# A helical minibinder against Arabidopsis 2-ODD-C23.2

A loop tyrosine, flanked by a proline and a glutamate, marked this site on homoarginine-6-hydroxylase 2-ODD-C23.2 from Arabidopsis thaliana. The binder was a 114-residue helical miniprotein. The structures and binding effects described here, however plausible, were computed and never measured.

Target sequence: MVIYHRKVVFTYVRAKRFYHFLNIEMVTDFKSLLPVIDISPLLAKCDDFDMAEDAGVVEVVGKLDRACRDVGFFYVIGHGISDDLINKVKEMTHQFFELPYEEKLKIKITPTAGYRGYQRIGVNFTSGKQDMHEAIDCYREFKQGKHGDIGKVLEGPNQWPGNPQEYKDLMEKYIKLCTDLSRNILRGISLALGGSPYEFEGKMLRDPFWVMRIIGYPGVNQENVIGCGAHTDYGLLTLINQDDDKTALQVKNVDGDWIPAIPIPGSFICNIGDMLTILSNGVYQSTLHKVINNSPKYRVCVAFFYETNFEAEVEPLDIFKEKHPRKETSQVAKRVVYGQHLINKVLTTFANLVENS

Starting binder: DERVKRLIELAEELLKEAEELIKNGDLEELIKAAEWLLLEVKYLIFLARMLMEQGDLEAARRLLQLATELINLAQEIVDLALKLNPDSEEAKRLLEEVKKLIDRLEQLLEEIKN

Co-folded model of the target and the binder:
């Protein structure tokens, strides 16, 4: 309520004027808008063994359940990560992408670098159309040999920009905070599904892998330039930190309409992924989304993907099969091996990069 | 049921791993093991409270006894971690969590008596 004051009210007034033009009355949870969830009551209690009974937690859990059953995307406020840090991540990313091409190539993706590093504009395609973005790919680092022959492909350190000089330290702090935030949101989602707080911290989930894509979208003078084609996210939960002065992210709602994810300063956009769909026994569905650029301004998006353990064989959790049984005619959820899928995607993406260079 | 059985099996695996780490583990390994033991204790407490509400006090007692074994082992691991680095903020935080969970376990075991 008070947390929604100036920033949320500004976005709300703009959207309300649009809907009045269409003769549509404005509501907070209307299907044309993404929910805004203040998770501060959840975070205040998420380490307490009595958290499930706290009235503030129960309220947040209800909002998470509605958002995840409906659109699968929501804004997160009250998350405890400072505006200064959130903005500095974007500012330093802008500084890196402004460097001459030769400087950015010093950290280019190679097999020797564990498939970590910089990708230039125009080497990624979705459905046969060029994605107009550049990126840095980062993955959780792990001890040599930990994930066998399959994991060997991703061994080694991330390639962090040396300019700006503070980039690595900043991003490692940010990753730690995003990991903790994602885990705590997942405790709320676990309660929303009717489990204990800890259902997403079991043996195959308690040591999560993560992926980070640091993305730059060049400014365009054309309408409807594809920055990133339509897709769902693979993991459990995504936290999106994006520039707040232009709307480019679009989300497909349950009615099949593409709706804009209007940036709210100081918030994260949060969405569920394919592994959460499987784990929840299909109760929560991952959501198609895309990036369509209409702005002459350069835009930065830092996406953090919270995943399963690398070696996880992902299937519906027993408690959610019991609480949310599927009809016999429903397609049986496949058991998925996360690390094998990730490596296949990494190798395929790199082969396409080489071919299109 | 099957969930309780799997939970007991996971706890037994953690006990085995923790005993090996006490002999051979470095600070980072000890802290991670303690964190996972404490997570398991919290889950056991949650499930035991549900069983107490359902009136299955025998099953609840068994889960609380297992939680007590895990927390005692976590205490040993945290004490060893503090011997390796007395200034570890992570180990200090884990020690405070161990104390809180011991108090909670004692309360629940007393409630079952009554």
């Amino acid at each position: 309520m008070v947390i929604y004051h100036r920033k949320v009210v500004f976005t709300y007034v703009r959207a309300k004027r649009f809907y009045h033009f269409l003769n549509i009355e404005m509501v907070t949870d209307f299907k044309s808008l993404l929910p805004v969830i203040d998770i501060s009551p959840l975070l205040a209690k998420c380490d307490d063994f009595d958290m499930a009974e706290d009235a503030g937690v129960v309220e947040v859990v209800g909002k998470l359940d509605r958002a995840c059953r409906d659109v699968g995307f929501f804004y997160v406020i009250g998350h405890g990560i400072s505006d200064d840090l959130i903005n500095k991540v974007k500012e330093m990313t802008h500084q890196f992408f402004e460097l001459p091409y030769e400087e950015k190539l010093k950290i280019k993706i190679t097999p020797t670098a564990g498939y970590r590093g910089y990708q230039r504009i125009g080497v990624n395609f979705t459905s046969g159309k060029q994605d107009m973005h550049e990126a840095i790919d980062c993955y959780r680092e792990f001890k040599q040999g930990k994930h066998g022959d399959i994991g060997k492909v991703l061994e080694g350190p991330n390639q962090w920009p040396g300019n700006p000089q503070e980039y690595k330290d900043l991003m490692e702090k940010y990753i730690k905070l995003c990991t903790d935030l994602s885990r705590n949101i997942l405790r709320g989602i676990s309660l929303a599904l009717g489990g204990s707080p800890y259902e997403f911290e079991g043996k195959m989930l308690r040591d999560p892998f993560w992926v980070m894509r640091i993305i730059g979208y060049p400014g365009v003078n054309q309408e409807n330039v594809i920055g990133c084609g339509a897709h769902t996210d693979y993991g459990l939960l995504t936290l999106i930190n994006q520039d707040d002065d232009k709307t480019a992210l679009q989300v497909k709602n349950v009615d099949g309409d593409w709706i804009p994810a209007i940036p709210i300063p100081g918030s994260f956009i949060c969405n569920i992924g394919d592994m959460l769909t499987i784990l929840s026994n299909g109760v929560y569905q991952s959501t198609l989304h895309k990036v369509i650029n209409n702005s002459p301004k350069y835009r930065v998006c830092v996406a953090f993907f919270y995943e399963t353990n690398f070696e996880a064989e992902v299937e519906p959790l027993d408690i959610f099969k019991e609480k949310h049984p599927r009809k016999e005619t429903s397609q049986v959820a496949k058991r998925v091996v996360y690390g094998q899928h990730l490596i296949n995607k990494v190798l395929t993406t790199f082969a396409n990069l080489v071919e299109n260079s | 049921d099957e969930r309780v059985k799997r939970l007991i099996e996971l706890a037994e695996e953690l006990l085995k791993e923790a005993e090996e780490l006490i002999k051979n583990g470095d600070l980072e390994e000890l802290i991670k093991a303690a964190e996972w033991l404490l997570l398991e204790v919290k889950y056991l407490i949650f499930l035991a409270r549900m069983l107490m509400e359902q009136g299955d006090l025998e099953a609840a007692r068994r889960l609380l006894q297992l939680a007590t074994e895990l927390i005692n082992l976590a205490q040993e691991i945290v004490d060893l971690a503090l011997k390796l680095n007395p200034d570890s903020e992570e180990a200090k935080r884990l020690l405070e969590e161990v104390k809180k969970l011991i108090d909670r376990l004692e309360q629940l075991l007393e409630e079952i008596k009554n």

At the outset, binder helix 2 laid Leu39, Lys42 and Tyr43 against that tyrosine, target Tyr198, while binder Phe46 covered target Ser196 and Pro197. Helix 1 reached target Lys203, Asp318 and Ile319, and helix 4 met target Phe49.

## The flanks of helix 2

Trp36→Asn + Arg49→Tyr was predicted to be unfavorable for binding. The tryptophan had rested against target Arg206 and Asp207, whereas asparagine only grazed Arg206. The arginine's salt bridges to target Asp50 and Glu53 gave way to a hydrogen bond and packing with Glu53 alone. Either loss could have outweighed the gains elsewhere, including a bridge from binder Glu17 to target Arg206. The starting design stayed.

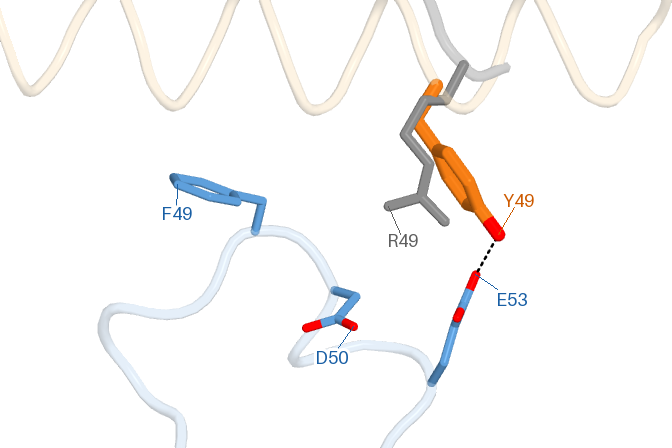
Arg49→Tyr beside target Phe49, Asp50 and Glu53, with the old side chain gray, the new one orange and target residues blue. These views use one predicted model apiece and draw its polar contacts as dashes; the text follows the consensus of the predictions, so the two can differ.

## Position 10 and helix 2

According to the prediction, the Leu10→Arg + Leu30→Ala + Leu47→Ala variant bound slightly better than the starting design, and it was carried forward. Position 10 lost its packing against target Lys203, and neither of the other positions touched the target steadily before or after. The benefit may have been indirect, since binder Arg6 gained a salt bridge to target Glu322 and binder Tyr43 settled against target Glu199.

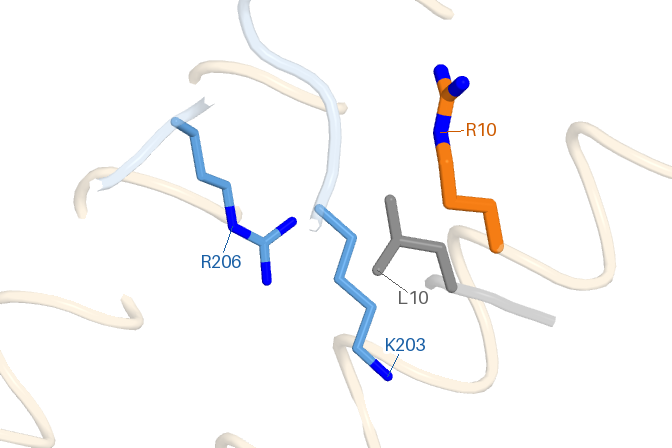
Leu10→Arg with target Lys203 and Arg206.

With Arg10→Phe + Ala47→Leu installed, the binder was modelled as slightly inferior to the best design so far, and the pair was dropped. Phenylalanine reached target Lys203 and Arg206, where arginine had made no lasting contact, and position 47 remained unengaged. Binder Arg6 lost its bridge to target Glu322, which perhaps offset the added packing.

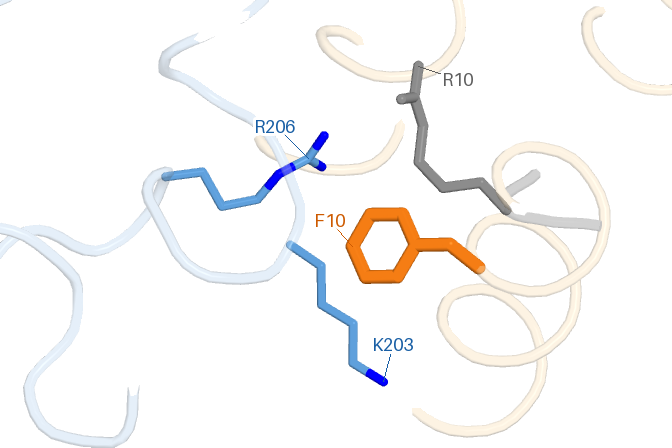
Arg10→Phe with target Lys203 and Arg206.

Versus the best design so far, Arg10→Phe + Glu40→Met was predicted to bind far worse and was discarded. Neither original residue had held a steady target contact, and the variant could not be placed reliably, so contacts offered no explanation. The milder result with Phe10 in the preceding variant cast suspicion on Met40, although position 47 also differed.

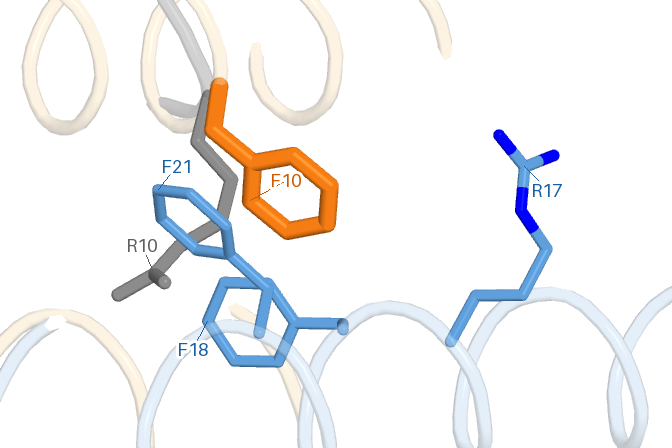
Arg10→Phe, with the earlier binder superposed on the new pose, and target Arg17, Phe18 and Phe21.

## Around target Tyr198 and Phe49

Introducing Leu39→Phe + Lys100→Val + Arg104→Phe sharply lowered the predicted affinity, and none of these mutations was kept. Leu39 had packed against target Tyr198 and Glu201, while Arg104 lay against target Phe49 and Lys100 brushed it. No trustworthy binding pose remained. Rigid rings may have fitted poorly where more flexible chains had sat, or losing two positive charges near an acidic loop may have hurt.

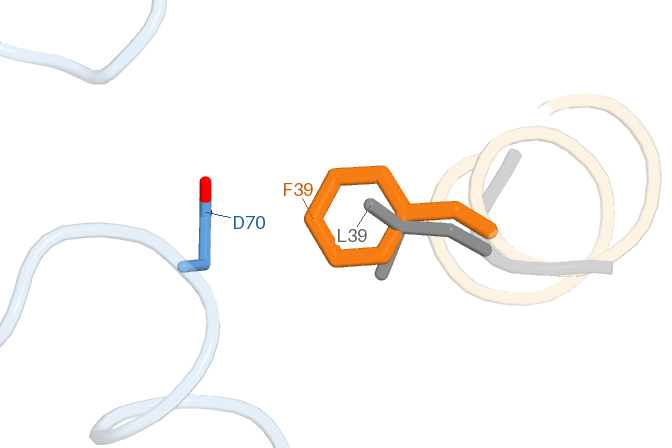
Leu39→Phe, with the earlier binder superposed on the new pose, and target Asp70.

Arg10→Ala + Ala30→Leu + Ala47→Glu + Leu101→Ala was computed to be strongly favorable for binding, giving a new best design so far. Ala101 preserved the leucine's contact with target Phe49, and binder Ile45 now reached that ring too, possibly because the smaller side chain allowed a closer approach. Positions 10 and 30 still made no steady contact. Glu47 brought a like charge near target Glu199, ordinarily a penalty, but binder Arg3 gained a salt bridge to that same target residue. No single mutation could be credited.

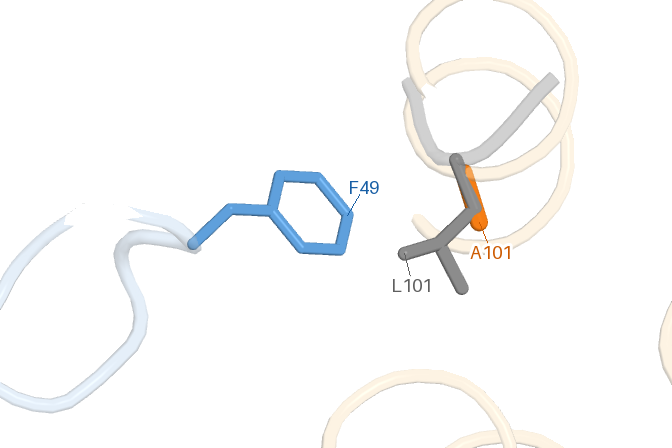
Leu101→Ala with target Phe49.

## The surroundings of target Glu199

In the prediction, the Asp1→Ser + Val4→Leu + Glu47→Tyr variant bound about as well as the best design so far, which stayed in place. Positions 1 and 4 had no stable target contact in either form. Tyr47 replaced the charge repulsion with a hydrogen bond to target Glu199 and lay against target Ser196 and Ile319. However, binder Arg3 switched from target Glu199 to Glu322, and binder Arg6 lost its own bridge to Glu322.

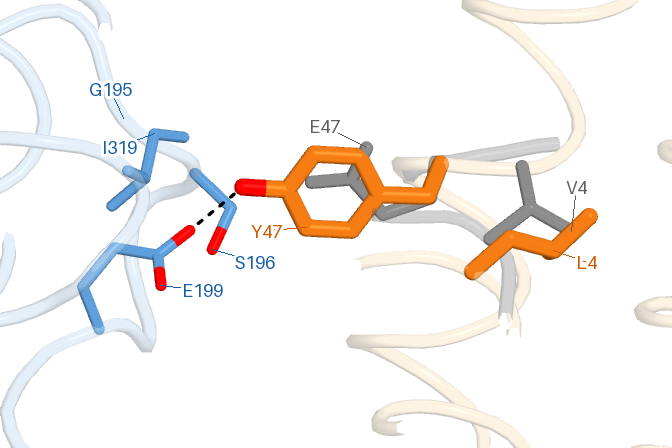
Glu47→Tyr and Val4→Leu with target Gly195, Ser196, Glu199 and Ile319.

With Glu35→Asp + Glu47→Tyr installed, the model gave a roughly equivalent binder, which was not adopted. Neither acid at position 35 engaged the target. Tyr47 again met target Ser196 and hydrogen-bonded to Glu199, while binder Arg3 moved to target Glu322. An added bridge from binder Glu17 to target Lys203 brought no evident net gain.

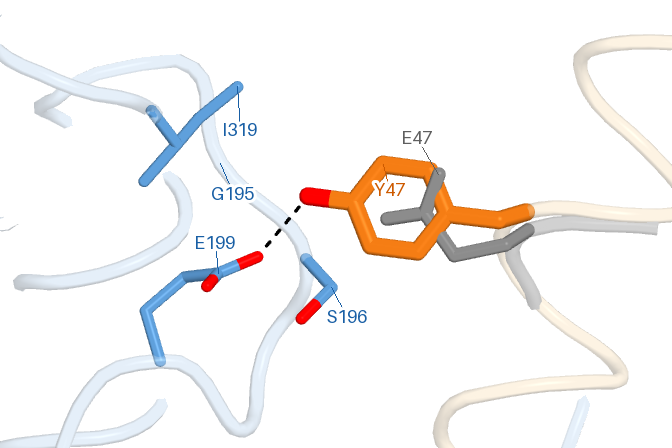
Glu47→Tyr beside target Gly195, Ser196, Glu199 and Ile319.

Compared with the best design so far, Arg3→Thr was expected to bind about equally well, and arginine was retained. Threonine gave up both the salt bridge to target Glu199 and the packing against target Ile319. Either these contributed little, or new contacts compensated, among them a bridge from binder Lys32 to target Asp207.

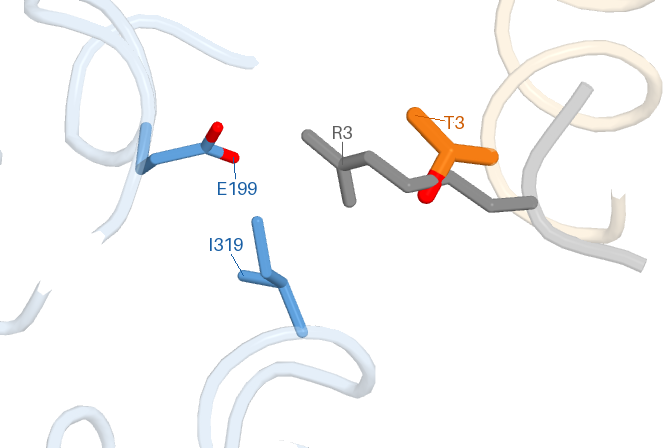
Arg3→Thr with target Glu199 and Ile319.

Introducing Glu47→Tyr alone left the predicted affinity essentially unchanged, so glutamate stayed. The ring packed against target Ser196 and Glu199 and hydrogen-bonded to the latter, while binder Arg3 again exchanged target Glu199 for Glu322. Relieving the repulsion apparently produced a different polar network of similar worth.

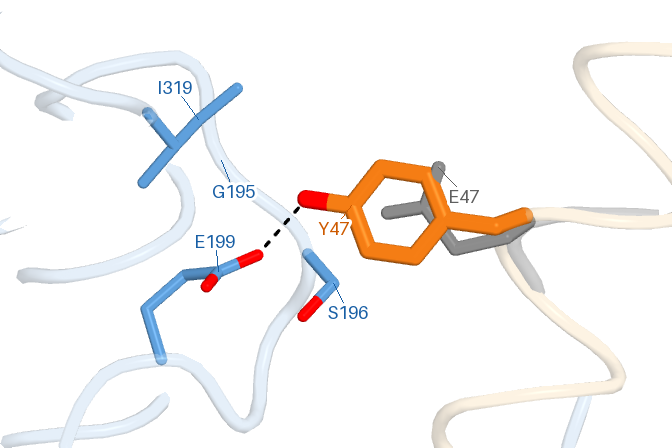
The single mutation Glu47→Tyr with target Gly195, Ser196, Glu199 and Ile319.

Glu12→Arg + Glu47→Tyr was modelled as neutral for binding and was not carried forward. Position 12 had no steady target partner with either charge. Tyr47 repeated its contacts with target Ser196 and Glu199, accompanied by the same switch of binder Arg3.

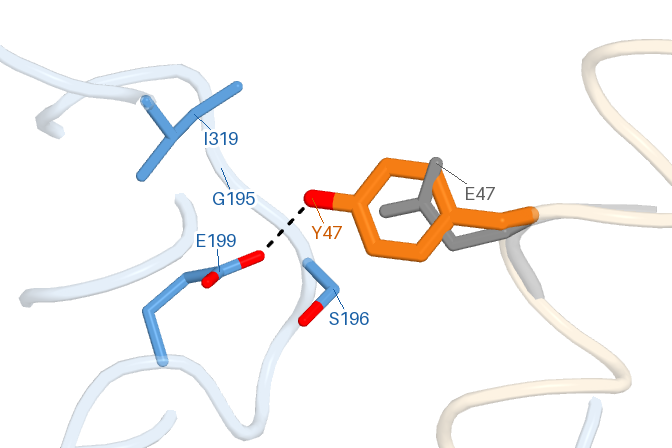
Glu47→Tyr near target Gly195, Ser196, Glu199 and Ile319.

## Along the target loop from Ser196 to Arg206

According to the prediction, the Glu19→Lys + Leu39→Ile + Leu80→Ala variant bound better than the best design so far, and it took that place. Ile39 kept the leucine's partners, target Tyr198 and Glu201, while positions 19 and 80 stayed out of steady contact. Binder Leu14 gained packing against target Arg206, and binder Lys42 no longer sat near the like charge of target Arg187. The β-branched isoleucine may have adjusted the fit, but indirect effects of the other two mutations were also possible.

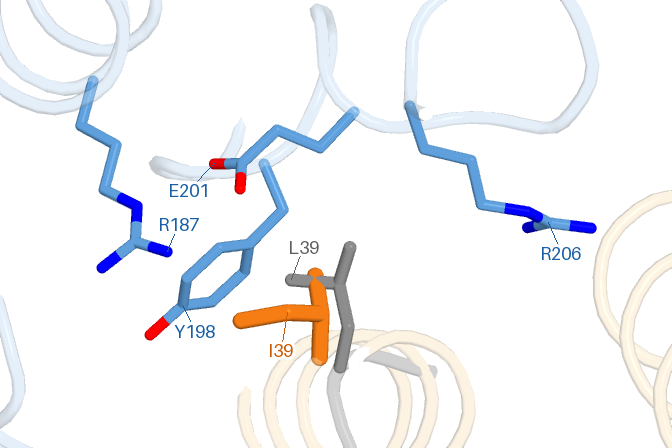
Leu39→Ile with target Arg187, Tyr198, Glu201 and Arg206.

With Lys5→Glu + Ala10→Arg + Glu47→Tyr installed, the binder was predicted to be about equivalent and was set aside. Position 5 remained unengaged. Unlike alanine, Arg10 hydrogen-bonded to the backbone of target Tyr198, but it also approached the positive charge of target Arg206. Tyr47 hydrogen-bonded to target Glu199 and the Ser196 backbone, while binder Tyr43 and Arg3 lost their polar links to Glu199. Gains and losses seemed to cancel.

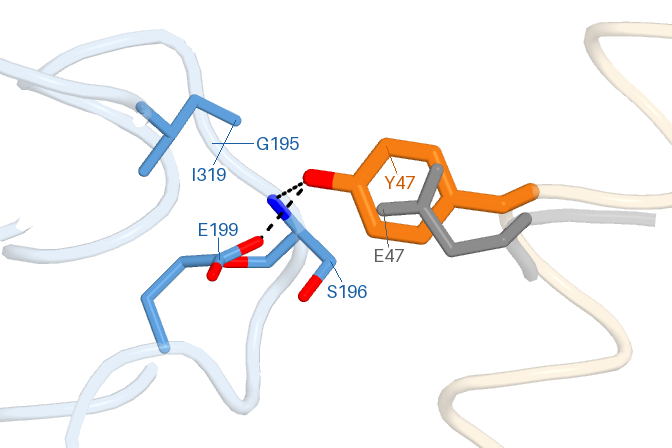
Glu47→Tyr alongside target Gly195, Ser196, Glu199 and Ile319.

Versus the best design so far, now carrying Ile39, Glu47→Tyr alone was computed to bind about equally well and was not kept. In place of the repulsion, tyrosine hydrogen-bonded to target Glu199 and the Ser196 backbone and rested against Ser196 and Ile319. Binder Arg3 left target Glu199 and Ile319 for Glu322, suggesting that the tyrosine largely took over partners that were already engaged.

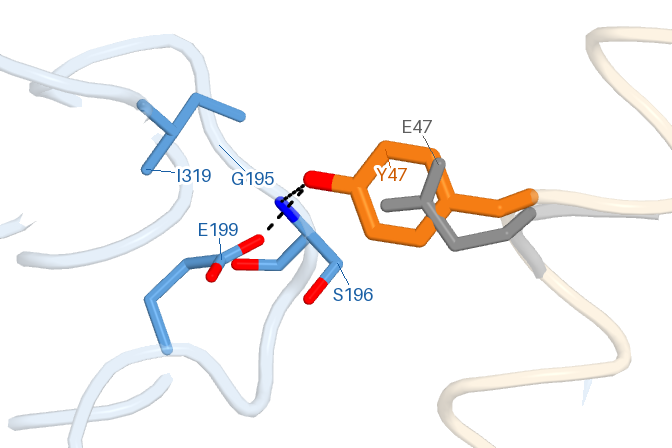
Glu47→Tyr with target Gly195, Ser196, Glu199 and Ile319.

## The interface as a whole

The best design overall was the variant that introduced Ile39, and it was predicted to bind far better than the start, with a confidently modelled interface. Its net mutations were Leu10→Ala + Glu19→Lys + Leu39→Ile + Leu47→Glu + Leu80→Ala + Leu101→Ala.

Final binder: DERVKRLIEAAEELLKEAKELIKNGDLEELIKAAEWLLIEVKYLIFEARMLMEQGDLEAARRLLQLATELINLAQEIVDAALKLNPDSEEAKRLLEEVKKAIDRLEQLLEEIKN

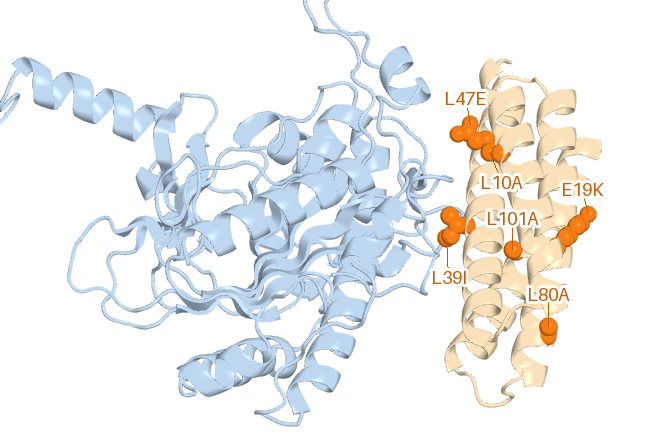
The final complex, with the target pale blue, the binder pale orange and side chains that differ from the start as orange spheres.

The predictions favored a binder whose helix 2 covered the target's Tyr198 loop with an aliphatic residue at position 39, alongside Lys42, Tyr43 and Phe46, three residues that were never varied. On the flanks, the favored designs kept the broad ring of Trp36 against target Arg206 and Asp207, and the positive charge of Arg49 against target Asp50 and Glu53. They surrounded target Phe49 with binder Ile45, a small Ala101 and Arg104, while binder Arg6 and Glu13 supplied complementary charges to target Asp318, Glu322 and Lys203.

Binder position 10 needed no target contact, position 3 tolerated threonine, and glutamate and tyrosine served equally at 47, so extra contacts were a poor guide to predicted affinity. The changes to avoid, each seen only in combination, were shrinking Trp36, removing the charge at 40, 49, 100 or 104, and placing phenylalanine at 10, 39 or 104.